Interviewer: The target is tRNA-specific adenosine deaminase from Mahella: MSDKIDRLYKFMSEAIKEAELAAAEGEVPIGAVVAKGDEIIGRGHNQVEGLHDATAHAEMLAIRQAMAAINDWRLDGCELYTTLEPCAMCTGAMMLCRIEQLIYGAPDLKWGCAGTLYNLPRDRRFDRNIEIIAGIGEQRCEEMLKKFFENRRNDN

The starting nanobody, numbered sequentially along its chain, is: QVQLVESGGGLVQAGDSLTLSCAASGRTFSTYSIGWFRQHPGKEREFVASILINRPFTYYADSVKGRFTISRDDVKNMVYLQMNSLKPEDTAVYYCAARSGDVIYINGKYYQYWGQGTQVTVSS

This is the structural model for those sequences.
């Protein structure tokens, strides 16, 4: 029997590595990967500041890379792992590209649309349902965000 | 307000089967994601299984996958945990937990309502 929980932590650890890259670049430490089977086919981290692009979220970059990797906009059979609960834009993108499972670490009390403010991927009025698992690697995900904002305050 | 009542615990032999039940008292499960957790002596509660509201996606801890089956009956407002091929390692207090929304949370801190727990003891 394959170890599904170990799989969830394995891929979340890769999203966490992307979040660490974001922090090293002066970005909010949010990372994401798209997995198909046992392969990562897309990865991304927050680049809003570096690209001067409010839509340059970890999830968006990972999804775009995944679609390019398979030469298709349809990500059937894919899971998206992200360190922070996705916003309305990113949940919308997941639905349009047919991501089947969303796995996230920490809830986002301000922008979260996969269980906190809204639950867009589970809203029956949309033609899509995305399975949502939350809390994978949550402590590490929250600590990265906390440390990042504490460090920026101290650098002032 | 949701009150959760577990039932079906007991003392069984290794290899036996047992069905746990979770009922909402005076409320429906139709707006709640339901999880089963268990607590071994001296340990934190750990995730066992959960089932989504709208489309019954089920998710299991690796230690129970293939042996346990979660299901829900929204007409009766019941969630069941069918436990097959029980092992001494399954000995624990089993808790039913609920949270509004259609998300599986594997961390118990996100659950708002908890039952009292039911003891399952598996002897070798």

Designer: The structures here are computed rather than measured, so every effect on binding is a prediction.

Interviewer: What happens with Tyr59 to Trp, in the binder's CDR2?

Designer: Predicted affinity falls. Tyr59 rests against the target's Lys4, Ile5, Leu8 and Ile133, and the larger indole may fit that patch poorly. The mutant has no reliable modeled pose to confirm this.

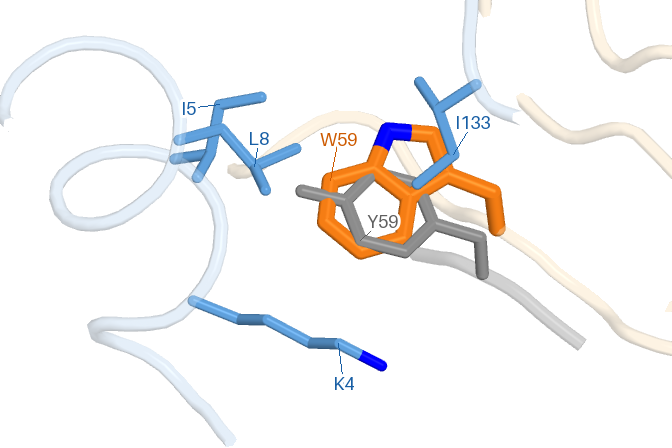
Tyr59 to Trp beside target Lys4, Ile5, Leu8 and Ile133, with the old side chain gray, the new one orange and target residues blue. In every panel, a dashed line is a polar contact in that particular model; some don't hold up in repeat predictions, and the text doesn't count them.

Interviewer: And Asp102 to Trp, in CDR3?

Designer: It is predicted to be damaging. Asp102 forms a salt bridge with target Arg122, which a neutral tryptophan cannot do. That is a plausible cause, though the mutant's placement is uncertain.

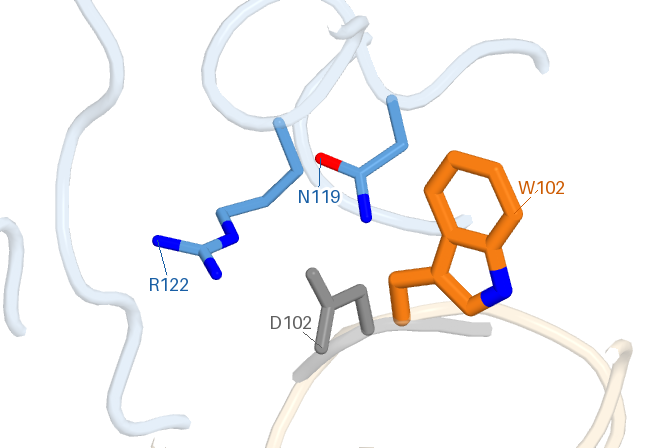
Asp102 to Trp near target Asn119 and Arg122.

Interviewer: What about combining Ile34 to Met, Phe57 to Tyr, Asp102 to Leu and Asn107 to Ser?

Designer: The set is predicted to diminish binding. In the starting binder, Ile34 in CDR1 has no stable target contact, Phe57 in CDR2 lies against target Glu131, and Asn107 in CDR3 hydrogen-bonds to target Glu138. Leucine again removes the charge facing Arg122, but with several mutations and no dependable pose, I cannot single it out.

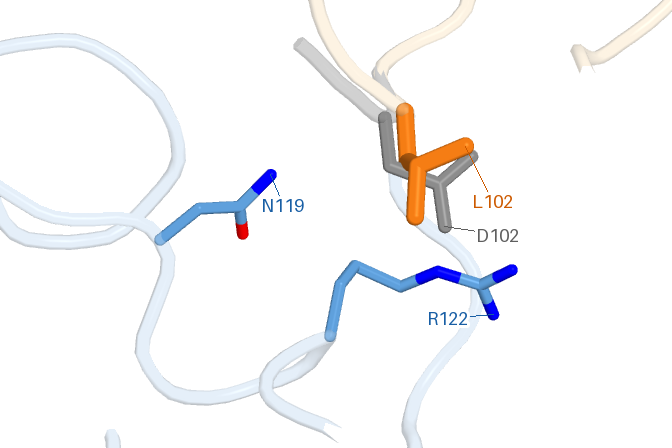
Asp102 to Leu near target Asn119 and Arg122.

Interviewer: How does Tyr110 to His fare, in CDR3?

Designer: Predicted affinity rises, making this mutant the current lead. Histidine gives up tyrosine's contact with target Pro107 but still touches and hydrogen-bonds to Glu138. Elsewhere, binder Asn54 gains a hydrogen bond to target Arg124. A compact polar ring may suit the acidic Glu138 better.

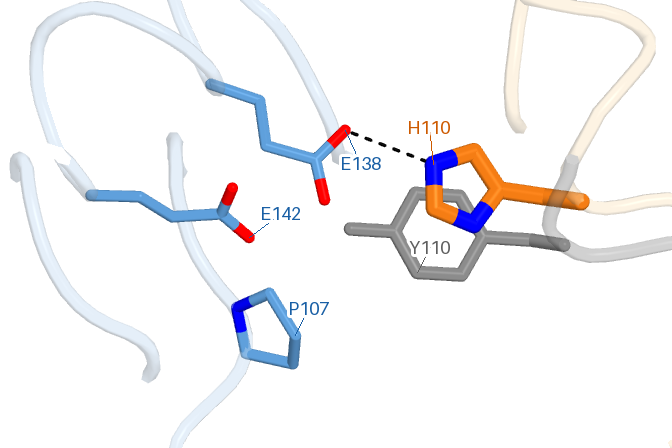
Tyr110 to His with target Pro107, Glu138 and Glu142.

Interviewer: And Ile106 to Val, in the same loop?

Designer: This is predicted to stabilize the complex, so it joins His110 in the current lead. Isoleucine touches target Tyr9 and Ile136. Valine sits against Gly135 and Ile136 and restores a backbone hydrogen bond with Ala134 seen in the starting design. Binder Asp102 also gains a backbone hydrogen bond to target Asn119. The shorter side chain may let CDR3 settle closer to the target's strand.

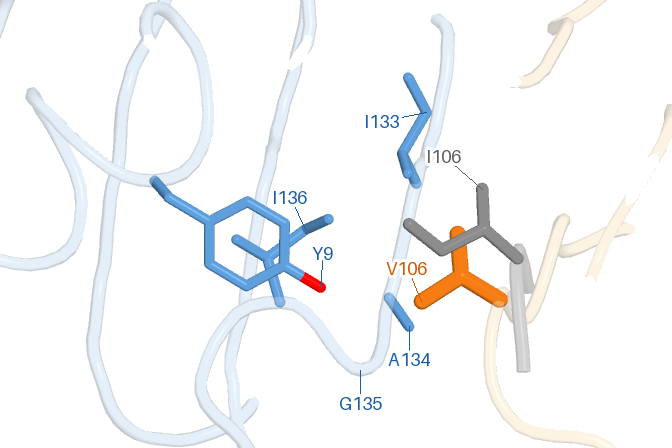
Ile106 to Val among target Tyr9, Ala134, Gly135 and Ile136.

Interviewer: What does Tyr59 to Trp do on this background?

Designer: It is again predicted to be damaging. Both rings contact target Leu8 and Ile133, so the extra bulk brings no new partner. The contacts alone do not explain the decline.

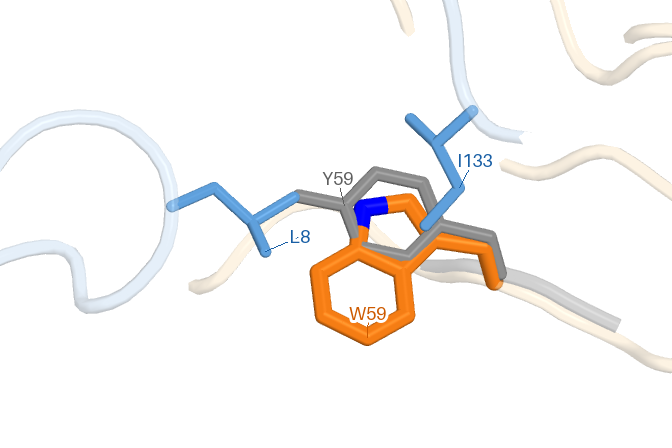
Tyr59 to Trp against target Leu8 and Ile133.

Interviewer: What about Asn54 to Glu, in CDR2?

Designer: It is predicted to be tolerated, with little change, and the current lead stays. The backbone hydrogen bond to target Arg122 survives, but asparagine's contact with Arg124 goes. Glutamate forms no salt bridge with either arginine, which may be why its charge brings no benefit. Framework Asp62 picks up contact with target Asp6.

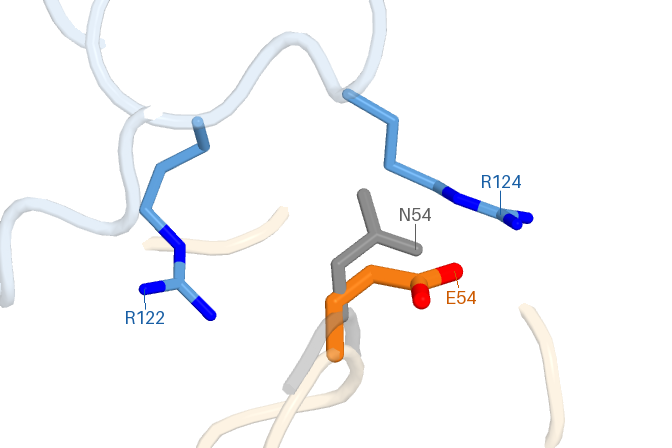
Asn54 to Glu beside target Arg122 and Arg124.

Interviewer: And Phe57 to Tyr on its own?

Designer: Predicted affinity falls. Phenylalanine lies against target Glu131 and Ile133. Tyrosine keeps Glu131 and hydrogen-bonds to Gln101, but leaves Ile133. In this setting, the new polar bond seems a poor exchange for hydrophobic contact.

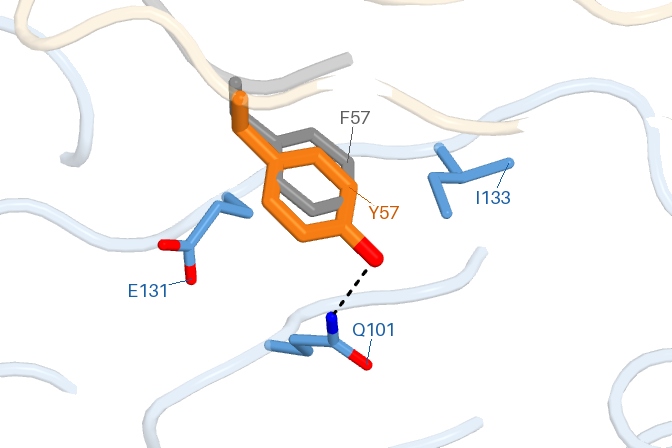
Phe57 to Tyr with target Gln101, Glu131 and Ile133.

Interviewer: What follows from Ile104 to Val, in CDR3?

Designer: That is predicted to destabilize the complex. Both residues pair their backbone with target Ile132 and Ala134. Valine also touches Ile133, and binder Tyr105 reaches Gly135. However, binder Phe57 loses target Ile133 and Tyr59 loses Leu8, suggesting that the full isoleucine helps keep CDR2 seated.

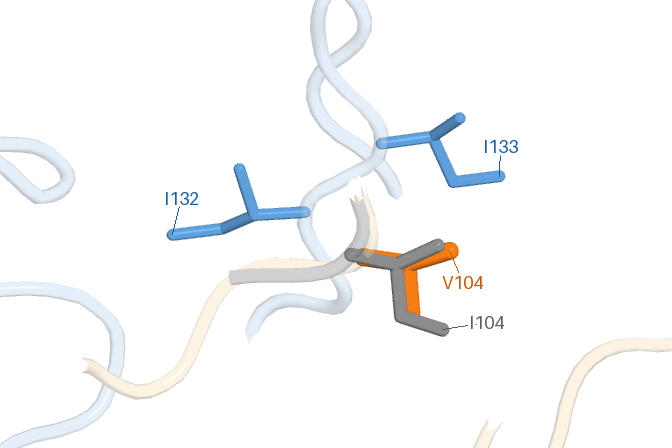
Ile104 to Val beside target Ile132 and Ile133.

Interviewer: Suppose Val103 to Arg, Ile104 to Val, Tyr105 to Glu and Val106 to Gly come together?

Designer: Predicted affinity falls sharply. This CDR3 stretch normally runs along target Ile132 to Ile136, with Tyr105 also hydrogen-bonding to the target's Tyr104. Adding charges and a flexible glycine could disrupt that largely nonpolar pairing, but the mutant cannot be placed with confidence.

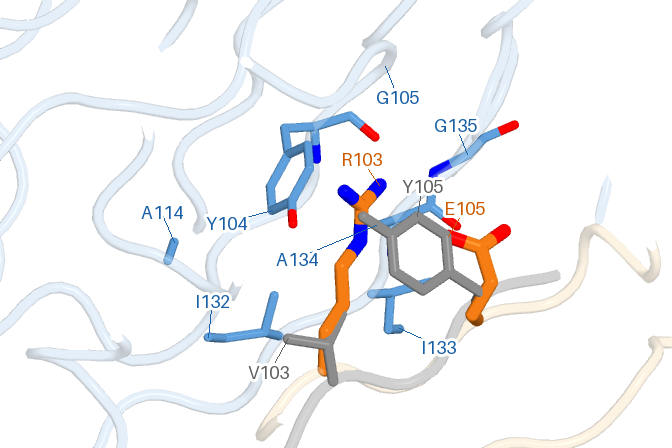
Val103 to Arg and Tyr105 to Glu, laid onto the earlier design's pose, near target Tyr104, Ile132, Ile133 and Ala134.

Interviewer: What about Arg55 to Glu, Phe57 to Tyr, Ile104 to Val and Tyr105 to Asn?

Designer: Together they are predicted to diminish binding greatly. Arg55 in CDR2 hydrogen-bonds to target Asn129, whereas glutamate only grazes Arg122 and Arg124. Tyr57 loses Ile133, Asn105 lacks the bond to target Tyr104, and binder Asn54 loses its bond to Arg122. Val104 keeps the backbone pairing. Tyr57 and Val104 are each unfavorable alone, so the charge reversal need not be the main cause.

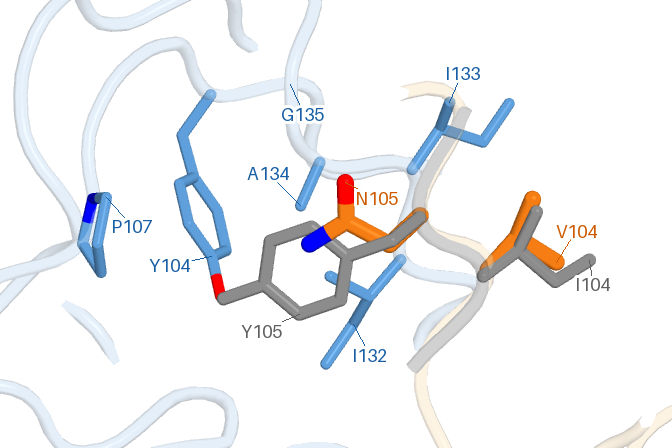
Ile104 to Val and Tyr105 to Asn with target Tyr104, Ile132, Ile133 and Ala134.

Interviewer: And Ile104 to Thr?

Designer: It is predicted to be severely damaging, although the backbone bonds to target Ile132 and Ala134 persist. Binder Phe57 leaves Ile133 and gains Arg122 and Asn129, while Tyr105 takes over the Gly135 contact from Val106. Threonine is valine-sized but polar, so I infer that this position needs both size and hydrophobicity.

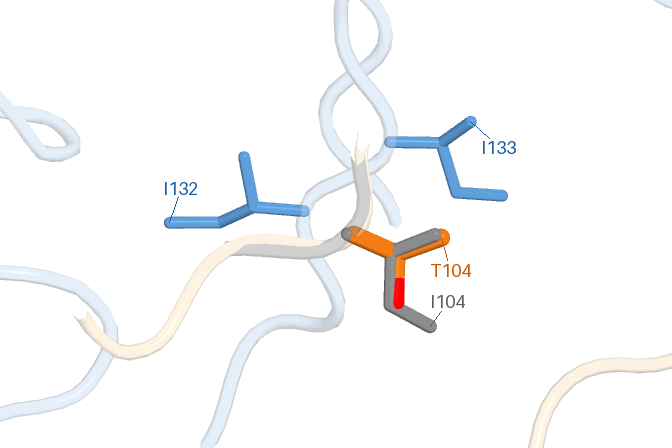
Ile104 to Thr beside target Ile132 and Ile133.

Interviewer: How about Asn54 to Tyr, Arg55 to Tyr, Tyr59 to Arg and Tyr105 to Gly?

Designer: A large drop in affinity is predicted, and no trustworthy pose emerges. The set replaces polar residues near target Arg124 and Asn129 with bulky rings, puts a charge where the binder meets Leu8 and Ile133, and removes the ring over Ala134. Any of these could contribute.

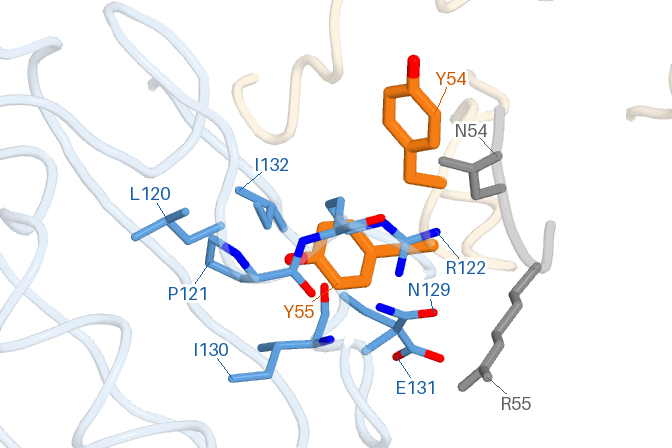
Arg55 to Tyr and Asn54 to Tyr, laid onto the earlier design's pose, near target Arg122, Asn129 and Glu131.

Interviewer: What does Phe57 to Leu do?

Designer: It is predicted to destabilize the complex badly. Leucine is hydrophobic but lacks the flat ring that spans target Glu131 and Ile133. Shape therefore seems to matter, though the mutant's own contacts are uncertain.

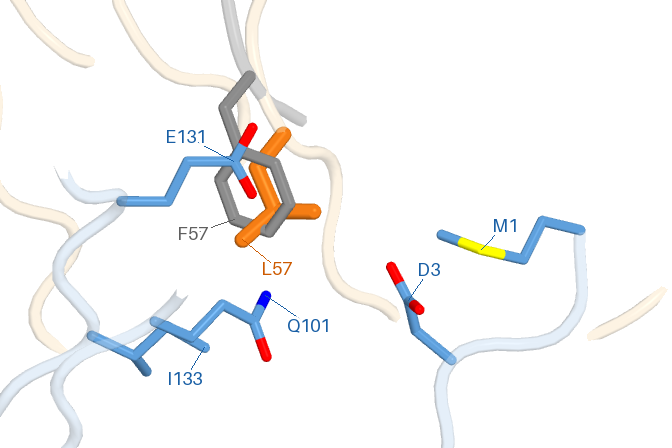
Phe57 to Leu near target Gln101, Glu131 and Ile133.

Interviewer: And Asn54 to Arg?

Designer: It is predicted to boost binding and enters the current lead. The backbone bond to target Arg122 remains, but the new positive charge lies near Arg124, and binder Tyr105 loses its bond to target Tyr104. These contacts do not account for the gain.

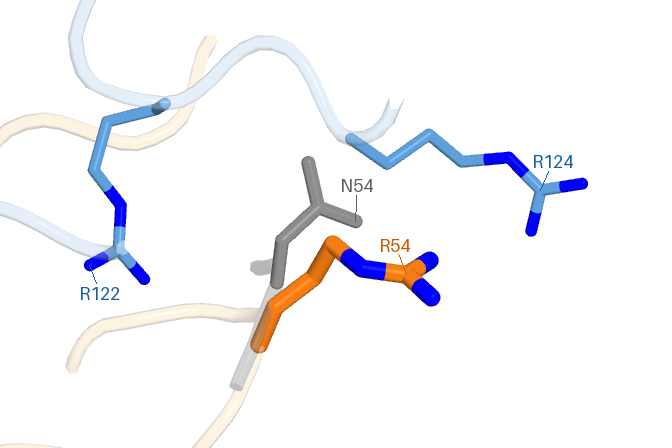
Asn54 to Arg beside target Arg122 and Arg124.

Interviewer: What about Phe57 to Ser, Asp102 to Gly, Tyr105 to Phe and Gln112 to Asp?

Designer: Predicted affinity falls steeply. Ser57 hydrogen-bonds to target Glu131 but loses the ring's packing, and Gly102 gives up the Arg122 salt bridge. Phe105 keeps Ala134 and adds Pro107, while position 112 in CDR3 has no lasting contact either way. Binder Arg54 and Asn107 also lose bonds to target Arg122 and Gly135, respectively. Losing the ring and the acid together is a likely, unproven explanation.

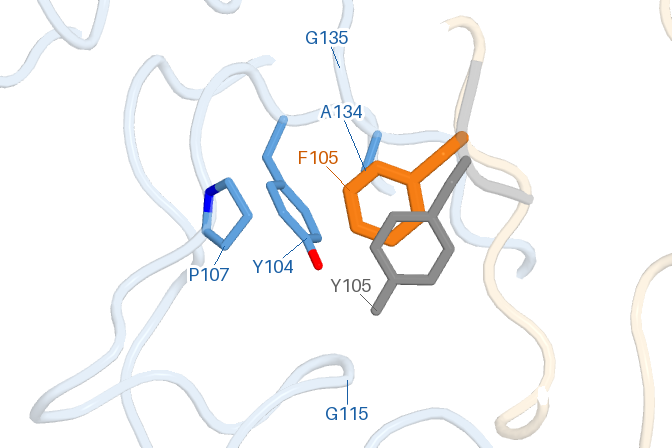
Tyr105 to Phe with target Tyr104, Pro107 and Ala134.

Interviewer: And Leu52 to Trp, Val103 to Asn, Tyr105 to Thr and Asn107 to Tyr?

Designer: This mutant is predicted to be highly damaging. In the current lead, Leu52 in CDR2 touches target Glu131, Val103 and Tyr105 cover Ile132 and Ala134, and Asn107 hydrogen-bonds to Glu138 and the Gly135 backbone. Crowding and lost nonpolar contact are both possible, but the pose is too uncertain to tell.

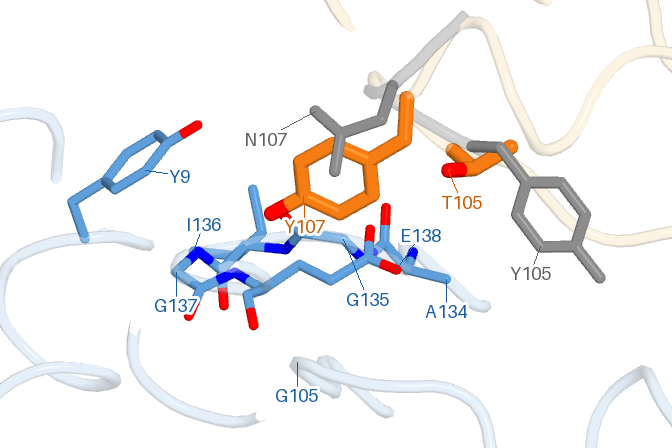
Asn107 to Tyr and Tyr105 to Thr, laid onto the earlier design's pose, near target Tyr9, Ala134, Gly135 and Glu138.

Interviewer: What happens with Tyr32 to Asp, Arg54 to Asp, Phe57 to Tyr and Asp102 to Glu?

Designer: The combination is predicted to be advantageous and becomes the current lead. Asp54 loses the backbone bond to target Arg122 but replaces the like-charge pairing at Arg124 with a salt bridge, and binder Arg55 now bonds to Arg122's backbone. Glu102 keeps the Arg122 salt bridge, though not the Asn119 bond. Tyr57 leaves Ile133, lies against Arg122, Glu131 and Ile132, and hydrogen-bonds to Ile132's backbone. Position 32 in CDR1 has no persistent contact before or after.

No single mutation can take the credit. Tyr57 is unfavorable alone on an earlier lead, so its value may depend on its neighbors.

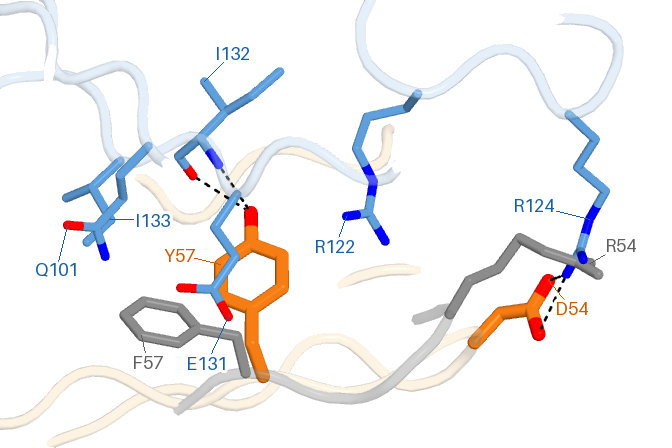
Phe57 to Tyr and Arg54 to Asp with target Arg122, Arg124, Glu131 and Ile132.

Interviewer: Which design is best overall?

Designer: That last mutant, which carries Asp32, Asp54, Tyr57, Glu102, Val106 and His110. It is predicted to bind far better than the start, with a confidently modeled interface: QVQLVESGGGLVQAGDSLTLSCAASGRTFSTDSIGWFRQHPGKEREFVASILIDRPYTYYADSVKGRFTISRDDVKNMVYLQMNSLKPEDTAVYYCAARSGEVIYVNGKHYQYWGQGTQVTVSS

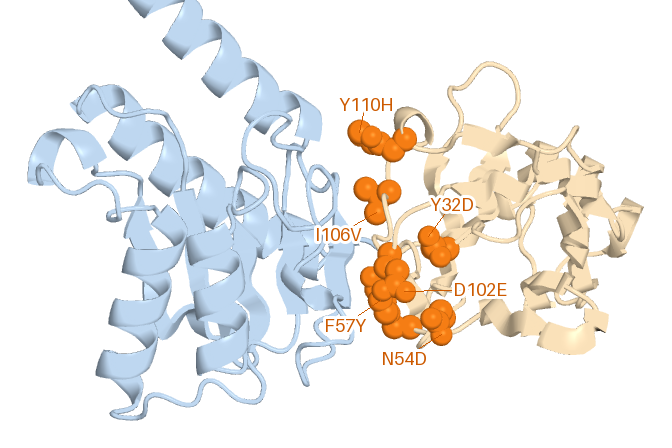
The final complex, with the target pale blue, the binder pale orange and side chains that differ from the start as orange spheres.

Interviewer: So what does this target want from a binder?

Designer: The predictions favor a CDR3 that pairs its backbone with target Ile132 and Ala134, using Val103, a full-sized hydrophobic Ile104, an aromatic Tyr105 and a compact Val106. Beyond that stretch, binder Asn107, Lys109 and His110 offer hydrogen bonds and positive charge to the target's acidic Glu138 and Glu142 patch.

They also favor an acid at binder position 102, facing target Arg122. Position 54 is more permissive: Asp pairs with Arg124 in the best design, but Arg is also predicted to help, and Glu changes little. CDR2 does best with an aromatic ring at 57, beside target Glu131, and tyrosine at 59, over Leu8 and Ile133.

The changes to avoid are a smaller or polar residue at 104, losing the ring at 57, tryptophan at 59, removing the charge at 102, and rewriting much of the strand-pairing stretch at once.